Minibinder design against a pilus usher protein

The starting design is an 85-residue minibinder that lays its second strand alongside a strand of the target, a fimbria/pilus outer membrane usher protein from Enterobacterales. Its first helix covers the neighbouring target side chains.

Target sequence: MYNKRQMIQLNITQKIGDQSKLYIIGTNQRYWNSKKQANQLQIGLNTIIKGINLGLNYSLSKTSWNDSKDQMLAF

Starting binder sequence: ERVVTFPGSVSYSLTYRTDADDPEEDAAFRREALAALVDALGQNPDDVPDDERLDALFADLPPEEAEALRARFRRIVAEARRAAQ

Predicted structure:
Amino acid sequence: MYNKRQMIQLNITQKIGDQSKLYIIGTNQRYWNSKKQANQLQIGLNTIIKGINLGLNYSLSKTSWNDSKDQMLAF
Amino acid sequence: ERVVTFPGSVSYSLTYRTDADDPEEDAAFRREALAALVDALGQNPDDVPDDERLDALFADLPPEEAEALRARFRRIVAEARRAAQ
Repeated sequence: MYNKRQMIQLNITQKIGDQSKLYIIGTNQRYWNSKKQANQLQIGLNTIIKGINLGLNYSLSKTSWNDSKDQMLAF
Repeated sequence: ERVVTFPGSVSYSLTYRTDADDPEEDAAFRREALAALVDALGQNPDDVPDDERLDALFADLPPEEAEALRARFRRIVAEARRAAQ
């Protein structure tokens, strides 16, 4: 028997010029039958310069299963 | 797992998965996921999906829930347009 999860992920990507993209990805995962959640926010930029693919990604993650009282934080 | 994509200069891709044992909880989770997509779509009022795309997005919902999401979308778009003035 395995734990079931619910997941929502939303990816928003904006083209900037011909060669670049700015993106935001938000992810929420929940275990049903528990209050455990995992949340992640990613913000990134991808660009192609002279055929070379360059990217930056910054991500923040927060989980609730380490007994944090902050389970009620809005995201 | 379901994926909904709105392509464009700003593209939106919603992925959601629900496998709870309670069908009513699964339906509520689907409505939450669709609400998140609607909120994001409304933040770009210059490039809103047409009615046909919105109808397809809500096709599996009861009419009352589909109308609630449409009202939510209209409100978000109106707020975004006022903020842009």

Binder S9, S11, S13, T15 and R17 form an antiparallel ladder of backbone hydrogen bonds with target K15, T13, N11, Q9 and M7. Binder Y16, F29 and A33 gather around target I8. All structures and binding outcomes here are computational estimates, and none has been measured. Substitution positions always refer to the binder.

1. The first variant changes Y to E at position 16, R to E at 17, D to E at 19 and F to L at 29. The original residues together cover target K4 through I8. Computed binding goes down sharply, and the binder has no reliable placement. Stripping two aromatic rings from around target I8 while adding negative charge is a plausible cause.

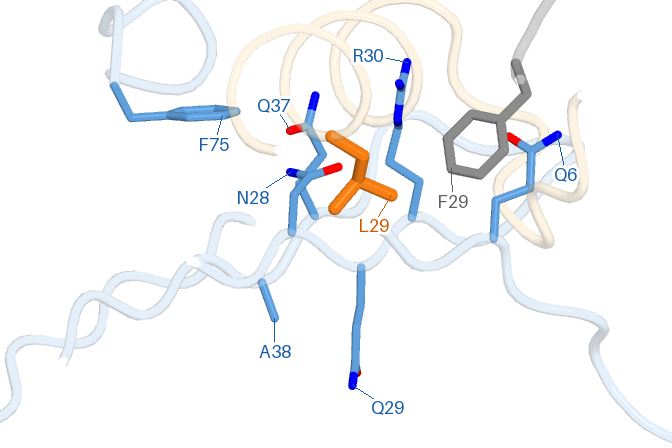
F to L at position 29, overlaid on the earlier pose, with the old side chain gray, the new one orange and target residues, including Q6 and R30, blue. Only one of the repeated predictions is pictured each time, with dashes for its possible hydrogen bonds; the discussion ignores those that don't recur across predictions.

2. This variant changes S to T at position 11, D to E at 19, E to A at 32 and L to K at 37. The old residues respectively pair with target T13, touch K4 and R5, form a salt bridge with R30 and graze L10. The predicted loss is large, with no dependable pose. The missing salt bridge and a charge near nonpolar target L10 may both contribute.

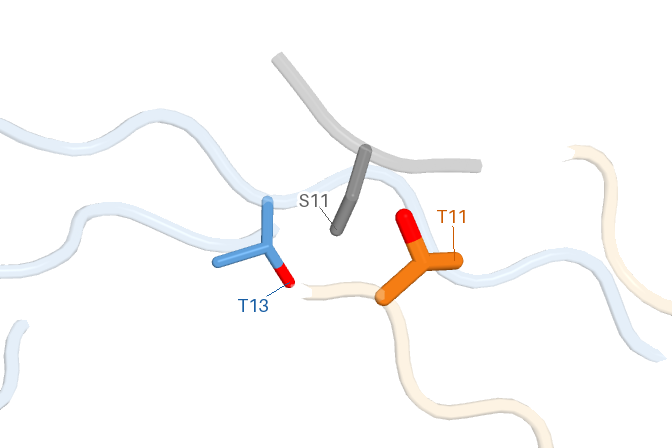
S to T at position 11, overlaid on the earlier pose beside target T13.

3. The substitutions are G to M at position 8, Y to K at 12, D to S at 19 and F to I at 29. Binder G8 has no stable contact, while Y12 rests on target I12, D19 on K4, and F29 on Q6, M7 and I8. Computed binding falls steeply and the docking becomes uncertain, perhaps because two broad aromatic surfaces disappear together.

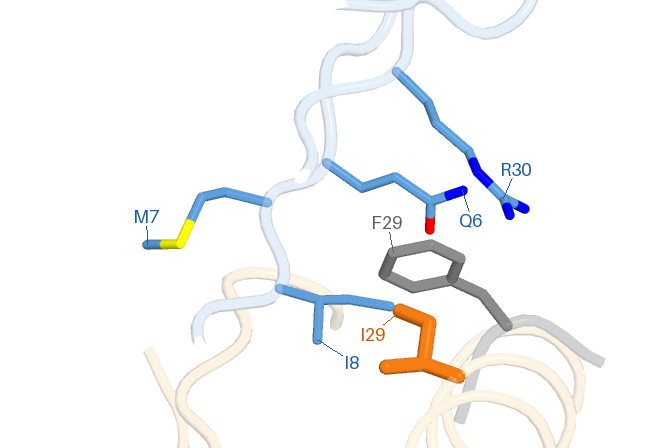
F to I at position 29, with target Q6, M7, I8 and R30.

4. A single substitution, L to H at position 14, replaces a residue that only brushes target I8, Q9 and L10. A large predicted loss follows, and no clear pose emerges. Such light contacts do not explain it; leucine may support nonpolar packing between the binder's strand and helix.

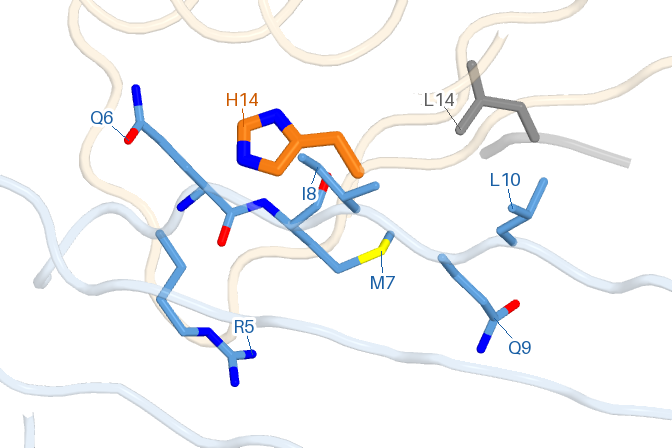
L to H at position 14, overlaid on the earlier pose near target I8, Q9 and L10.

5. Next come V to E at position 10, S to G at 11 and F to R at 29. Binder V10 lies against target Q14, S11 pairs with T13, and F29 covers Q6 through I8. Computed binding goes far down, leaving the new contacts unresolved. Glycine may loosen the paired strand, and arginine probably suits the patch around target I8 poorly.

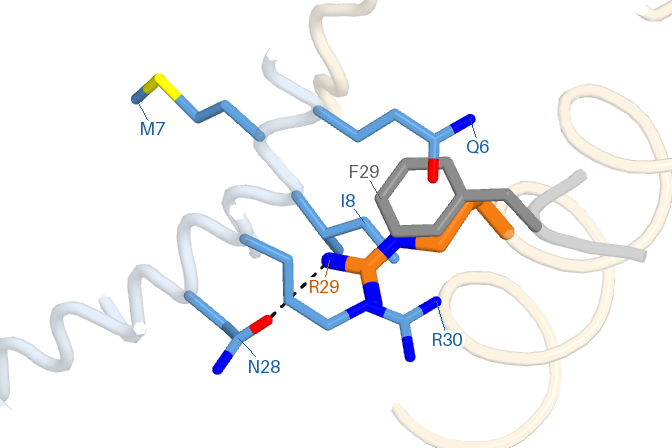
F to R at position 29, with target Q6, M7, I8, N28 and R30.

6. This variant combines V to D at position 10, Y to F at 12, T to V at 15 and R to D at 75. The first three sites meet target Q14, I12 and Q9; the last has no lasting contact. The result is a heavy predicted loss without a trustworthy pose. Aspartate is a poor strand former and may be responsible, but its effect is not isolated.

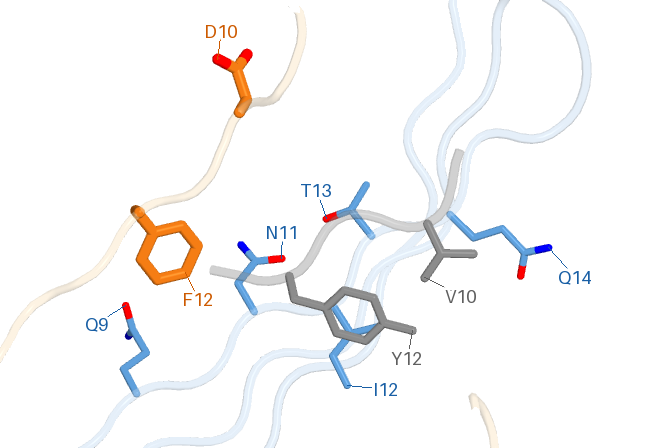
Y to F at position 12 and V to D at 10, overlaid on the earlier pose near target I12 and Q14.

7. A to M at position 36 lengthens a helix residue that scarcely reaches target L10. Computed binding is essentially unchanged, so the substitution is not kept. Methionine settles against target I8, where existing coverage may leave little to gain.

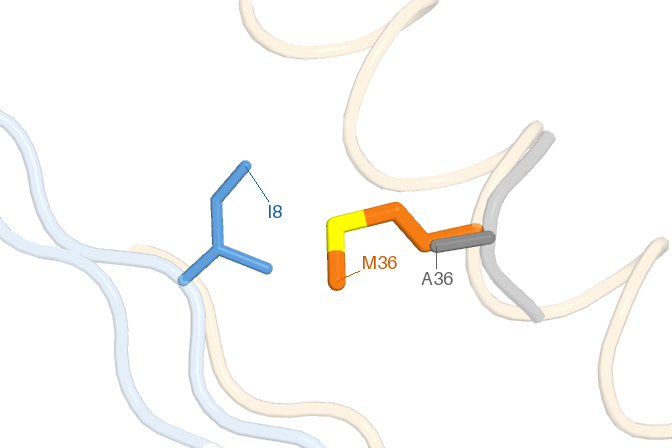
A to M at position 36, with target I8.

8. The substitutions are R to I at position 17, F to Q at 29 and A to N at 36. Binder R17 pairs with and leans on target M7, F29 spans Q6 through I8, and A36 grazes L10. Computed binding drops markedly, and the complex cannot be placed with confidence. Two polar amides may be a poor match for target I8 and L10.

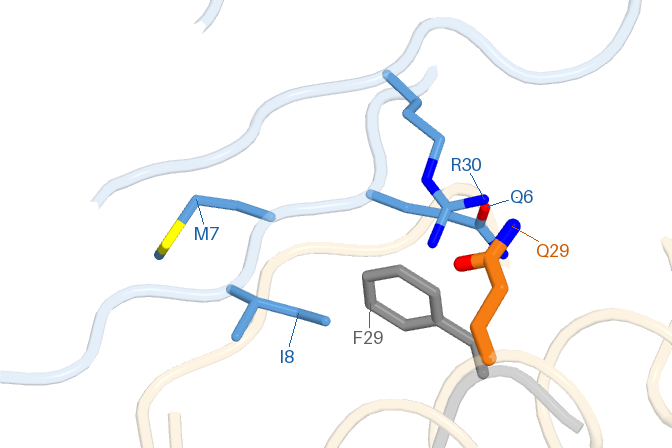
F to Q at position 29, overlaid on the earlier pose with target Q6, M7, I8 and R30.

9. This variant changes E to R at position 1, V to A at 10, D to E at 19 and D to S at 21. Binder E1 has no regular partner, V10 meets target Q14, D19 touches K4 and R5, and D21 forms a salt bridge with K4. There is a large predicted loss and no settled pose. Disturbing the loop's hold on target K4 is one possible reason.

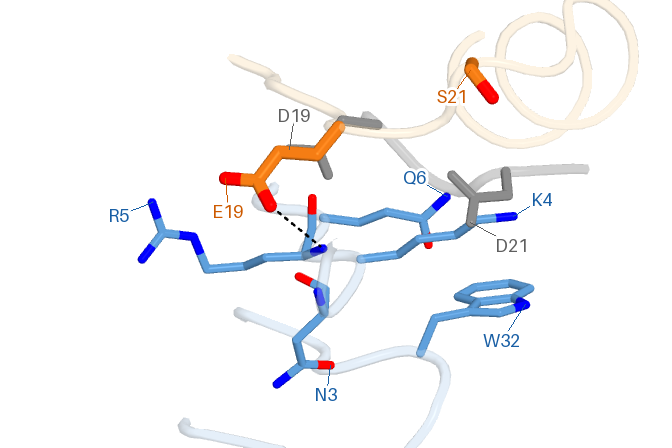
D to E at position 19 and D to S at 21, with target K4, R5 and nearby residues.

10. Here the changes are E to L at position 1, V to Y at 10 and S to L at 11. Only the latter two sites consistently touch the target, at Q14 and T13. Computed binding goes down, and the pose is uncertain. The contacts offer no clear explanation. The starting design remains the best design so far.

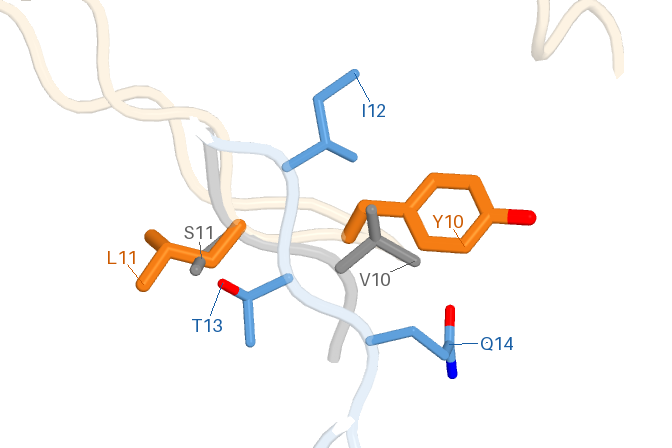
V to Y at position 10 and S to L at 11, with target I12, T13 and Q14.

11. L to Y at position 14, Y to R at 16 and F to Y at 29 all alter residues that touch or skim target I8. The predicted loss is large, with no reliable arrangement of the chains. Extra bulk and polarity may disrupt this nonpolar cluster.

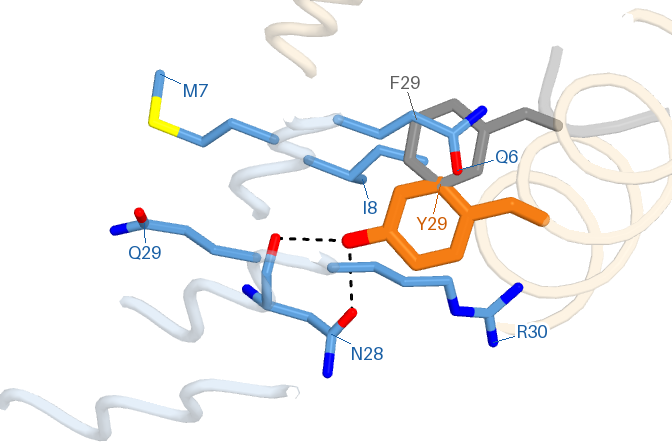
F to Y at position 29, with target residues including Q6, M7, I8 and R30.

12. V to R at position 10 replaces a small side chain resting against target Q14. Computed binding goes up, making this the best design so far. Arginine lies along target I12 and hydrogen bonds to Q14, and binder S9 also gains a hydrogen bond to Q14. A long aliphatic stem with a polar tip appears to suit these adjacent nonpolar and polar partners.

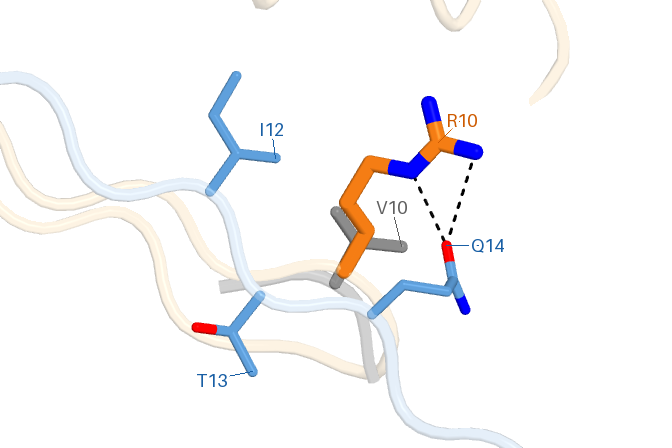
V to R at position 10, with target I12, T13 and Q14.

13. With binder R10 retained, this variant adds T to N at position 18, A to V at 20 and A to V at 36. Binder T18 hydrogen bonds to target Q6, A20 skims K4, Q6 and W32, and A36 grazes L10. A predicted gain carries all three forward. Binder N18 keeps the hydrogen bond and adds packing against target Q6, V20 meets Q6 and W32, and V36 reaches L10. Binder D19 also gains backbone pairing and packing with target R5. Filling small gaps probably helps, though no single substitution can be credited.

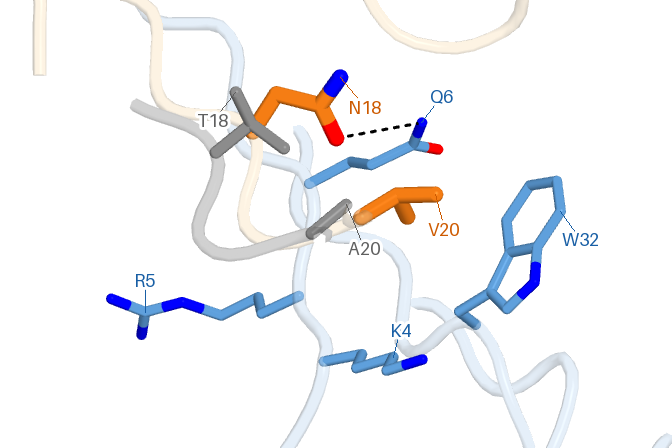
A to V at position 20 and T to N at 18, with target K4, R5, Q6 and W32.

14. The substitutions are S to H at position 11, N to E at 18, E to Q at 25 and A to V at 40. The old residues respectively pair with target T13, hydrogen bond to Q6, rest on W32, and brush L10 and I12. Computed binding falls far below the best design so far, without a clear pose. Losing the amide at position 18 or crowding position 40 could contribute.

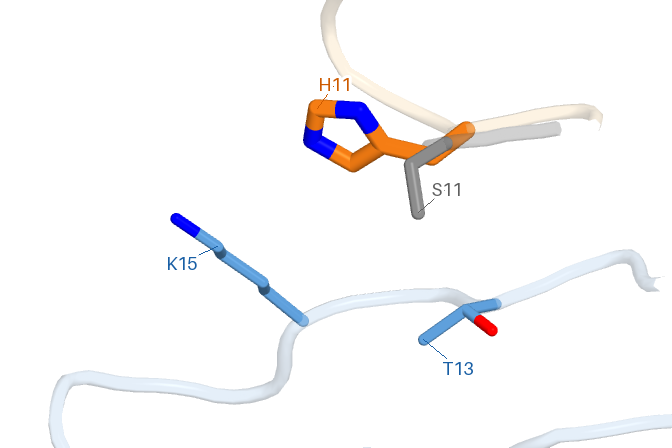
S to H at position 11, with target T13 and K15.

15. This variant changes E to G at position 1, F to Q at 6, S to G at 9 and A to E at 56. Binder E1 now grazes target M7, and S9 bonds to Q14 and K15; F6 and A56 lack stable target contacts. Computed binding rises, and all four are kept. Binder G9 preserves backbone pairing with target K15, while the backbone of G8 takes over the hydrogen bond to Q14. The other three new residues make no persistent contact. Glycine may let the strand's end adjust, but indirect effects of the others cannot be excluded.

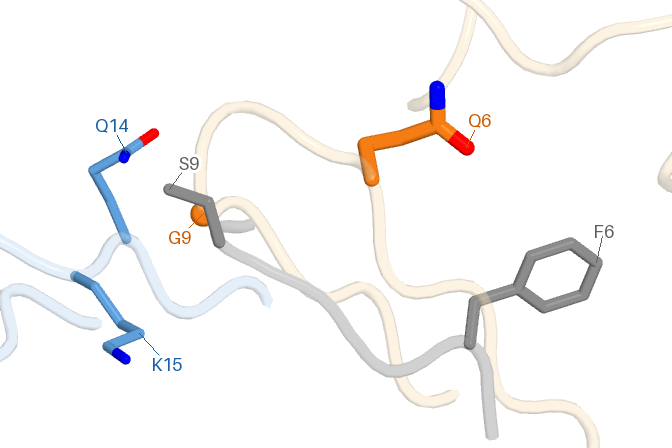
S to G at position 9 and F to Q at 6, with target Q14 and K15.

16. The changes are R to M at position 10, L to I at 14, F to H at 29 and E to K at 32. Binder R10 engages target I12 and Q14, the other three border I8, and E32 also forms a salt bridge with R30. A steep predicted loss leaves the pose unresolved. Lysine may repel target R30, and methionine lacks arginine's hydrogen-bonding tip.

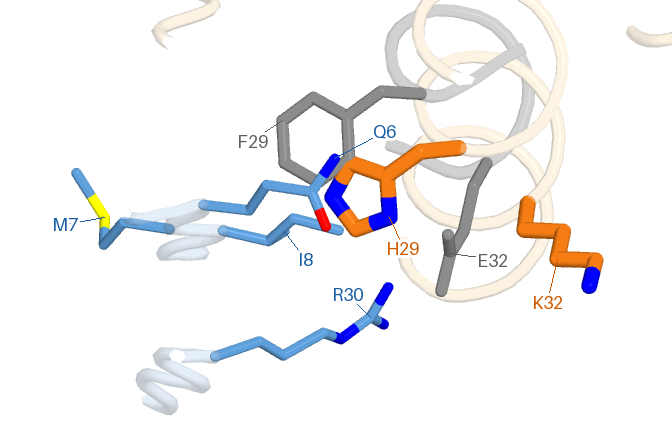
F to H at position 29 and E to K at 32, overlaid on the earlier pose with target Q6, M7, I8 and R30.

17. A to G at position 40 trims a residue in faint contact with target L10 and I12. Computed binding goes down sharply. Glycine makes no sustained target contact, but so small a contact change hardly explains the result. Destabilization of the binder's helix is a plausible cause.

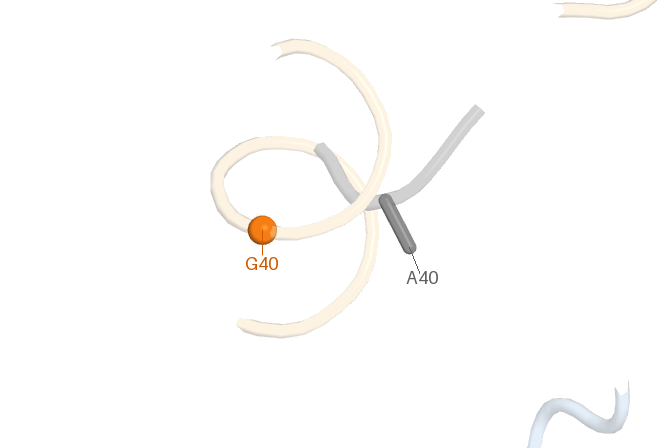
A to G at position 40, with the earlier binder overlaid on the new pose.

18. L to Q at position 14 puts an amide where leucine lightly touches target I8, Q9 and L10. The predicted loss is large, and the binder has no dependable placement. Together with the histidine variant, this suggests a need for nonpolar packing here, possibly within the binder itself.

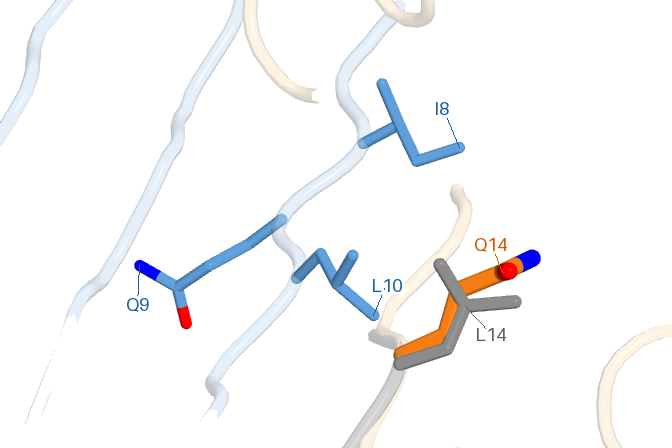
L to Q at position 14, with target I8, Q9 and L10.

The best design overall is variant 15, which includes the substitutions of variants 12 and 13. It shows a large predicted gain over the start, and its interface is modelled with confidence.

Final binder sequence: GRVVTQPGGRSYSLTYRNDVDDPEEDAAFRREALAVLVDALGQNPDDVPDDERLDELFADLPPEEAEALRARFRRIVAEARRAAQ

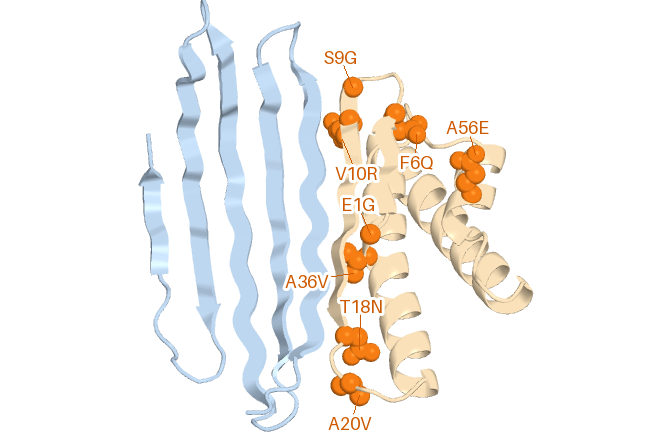
The final complex, with the target pale blue, the binder pale orange and side chains that differ from the start as orange spheres.

The predictions favor a binder strand whose backbone pairs with target R5 through K15, using the odd positions from 9 to 19. Between these, binder R10 and Y12 cover target I12, with the arginine also bonding to Q14. Aromatic Y16 and F29 and small A33 surround target I8, and acidic E32 complements target R30. As a group, an amide at position 18 and compact nonpolar side chains at 20 and 36 suit target Q6, W32 and L10. One possible weakness remains: binder R17 sits near the like charge of target R5.

The clearest things to avoid are polar replacements for binder L14 and glycine at position 40, which bring large predicted losses on their own despite the slight target contact at those sites. Every variant replacing binder Y12, Y16, D19, F29 or E32 also lowers computed binding, but always alongside other substitutions, so the case for keeping each of these is less certain.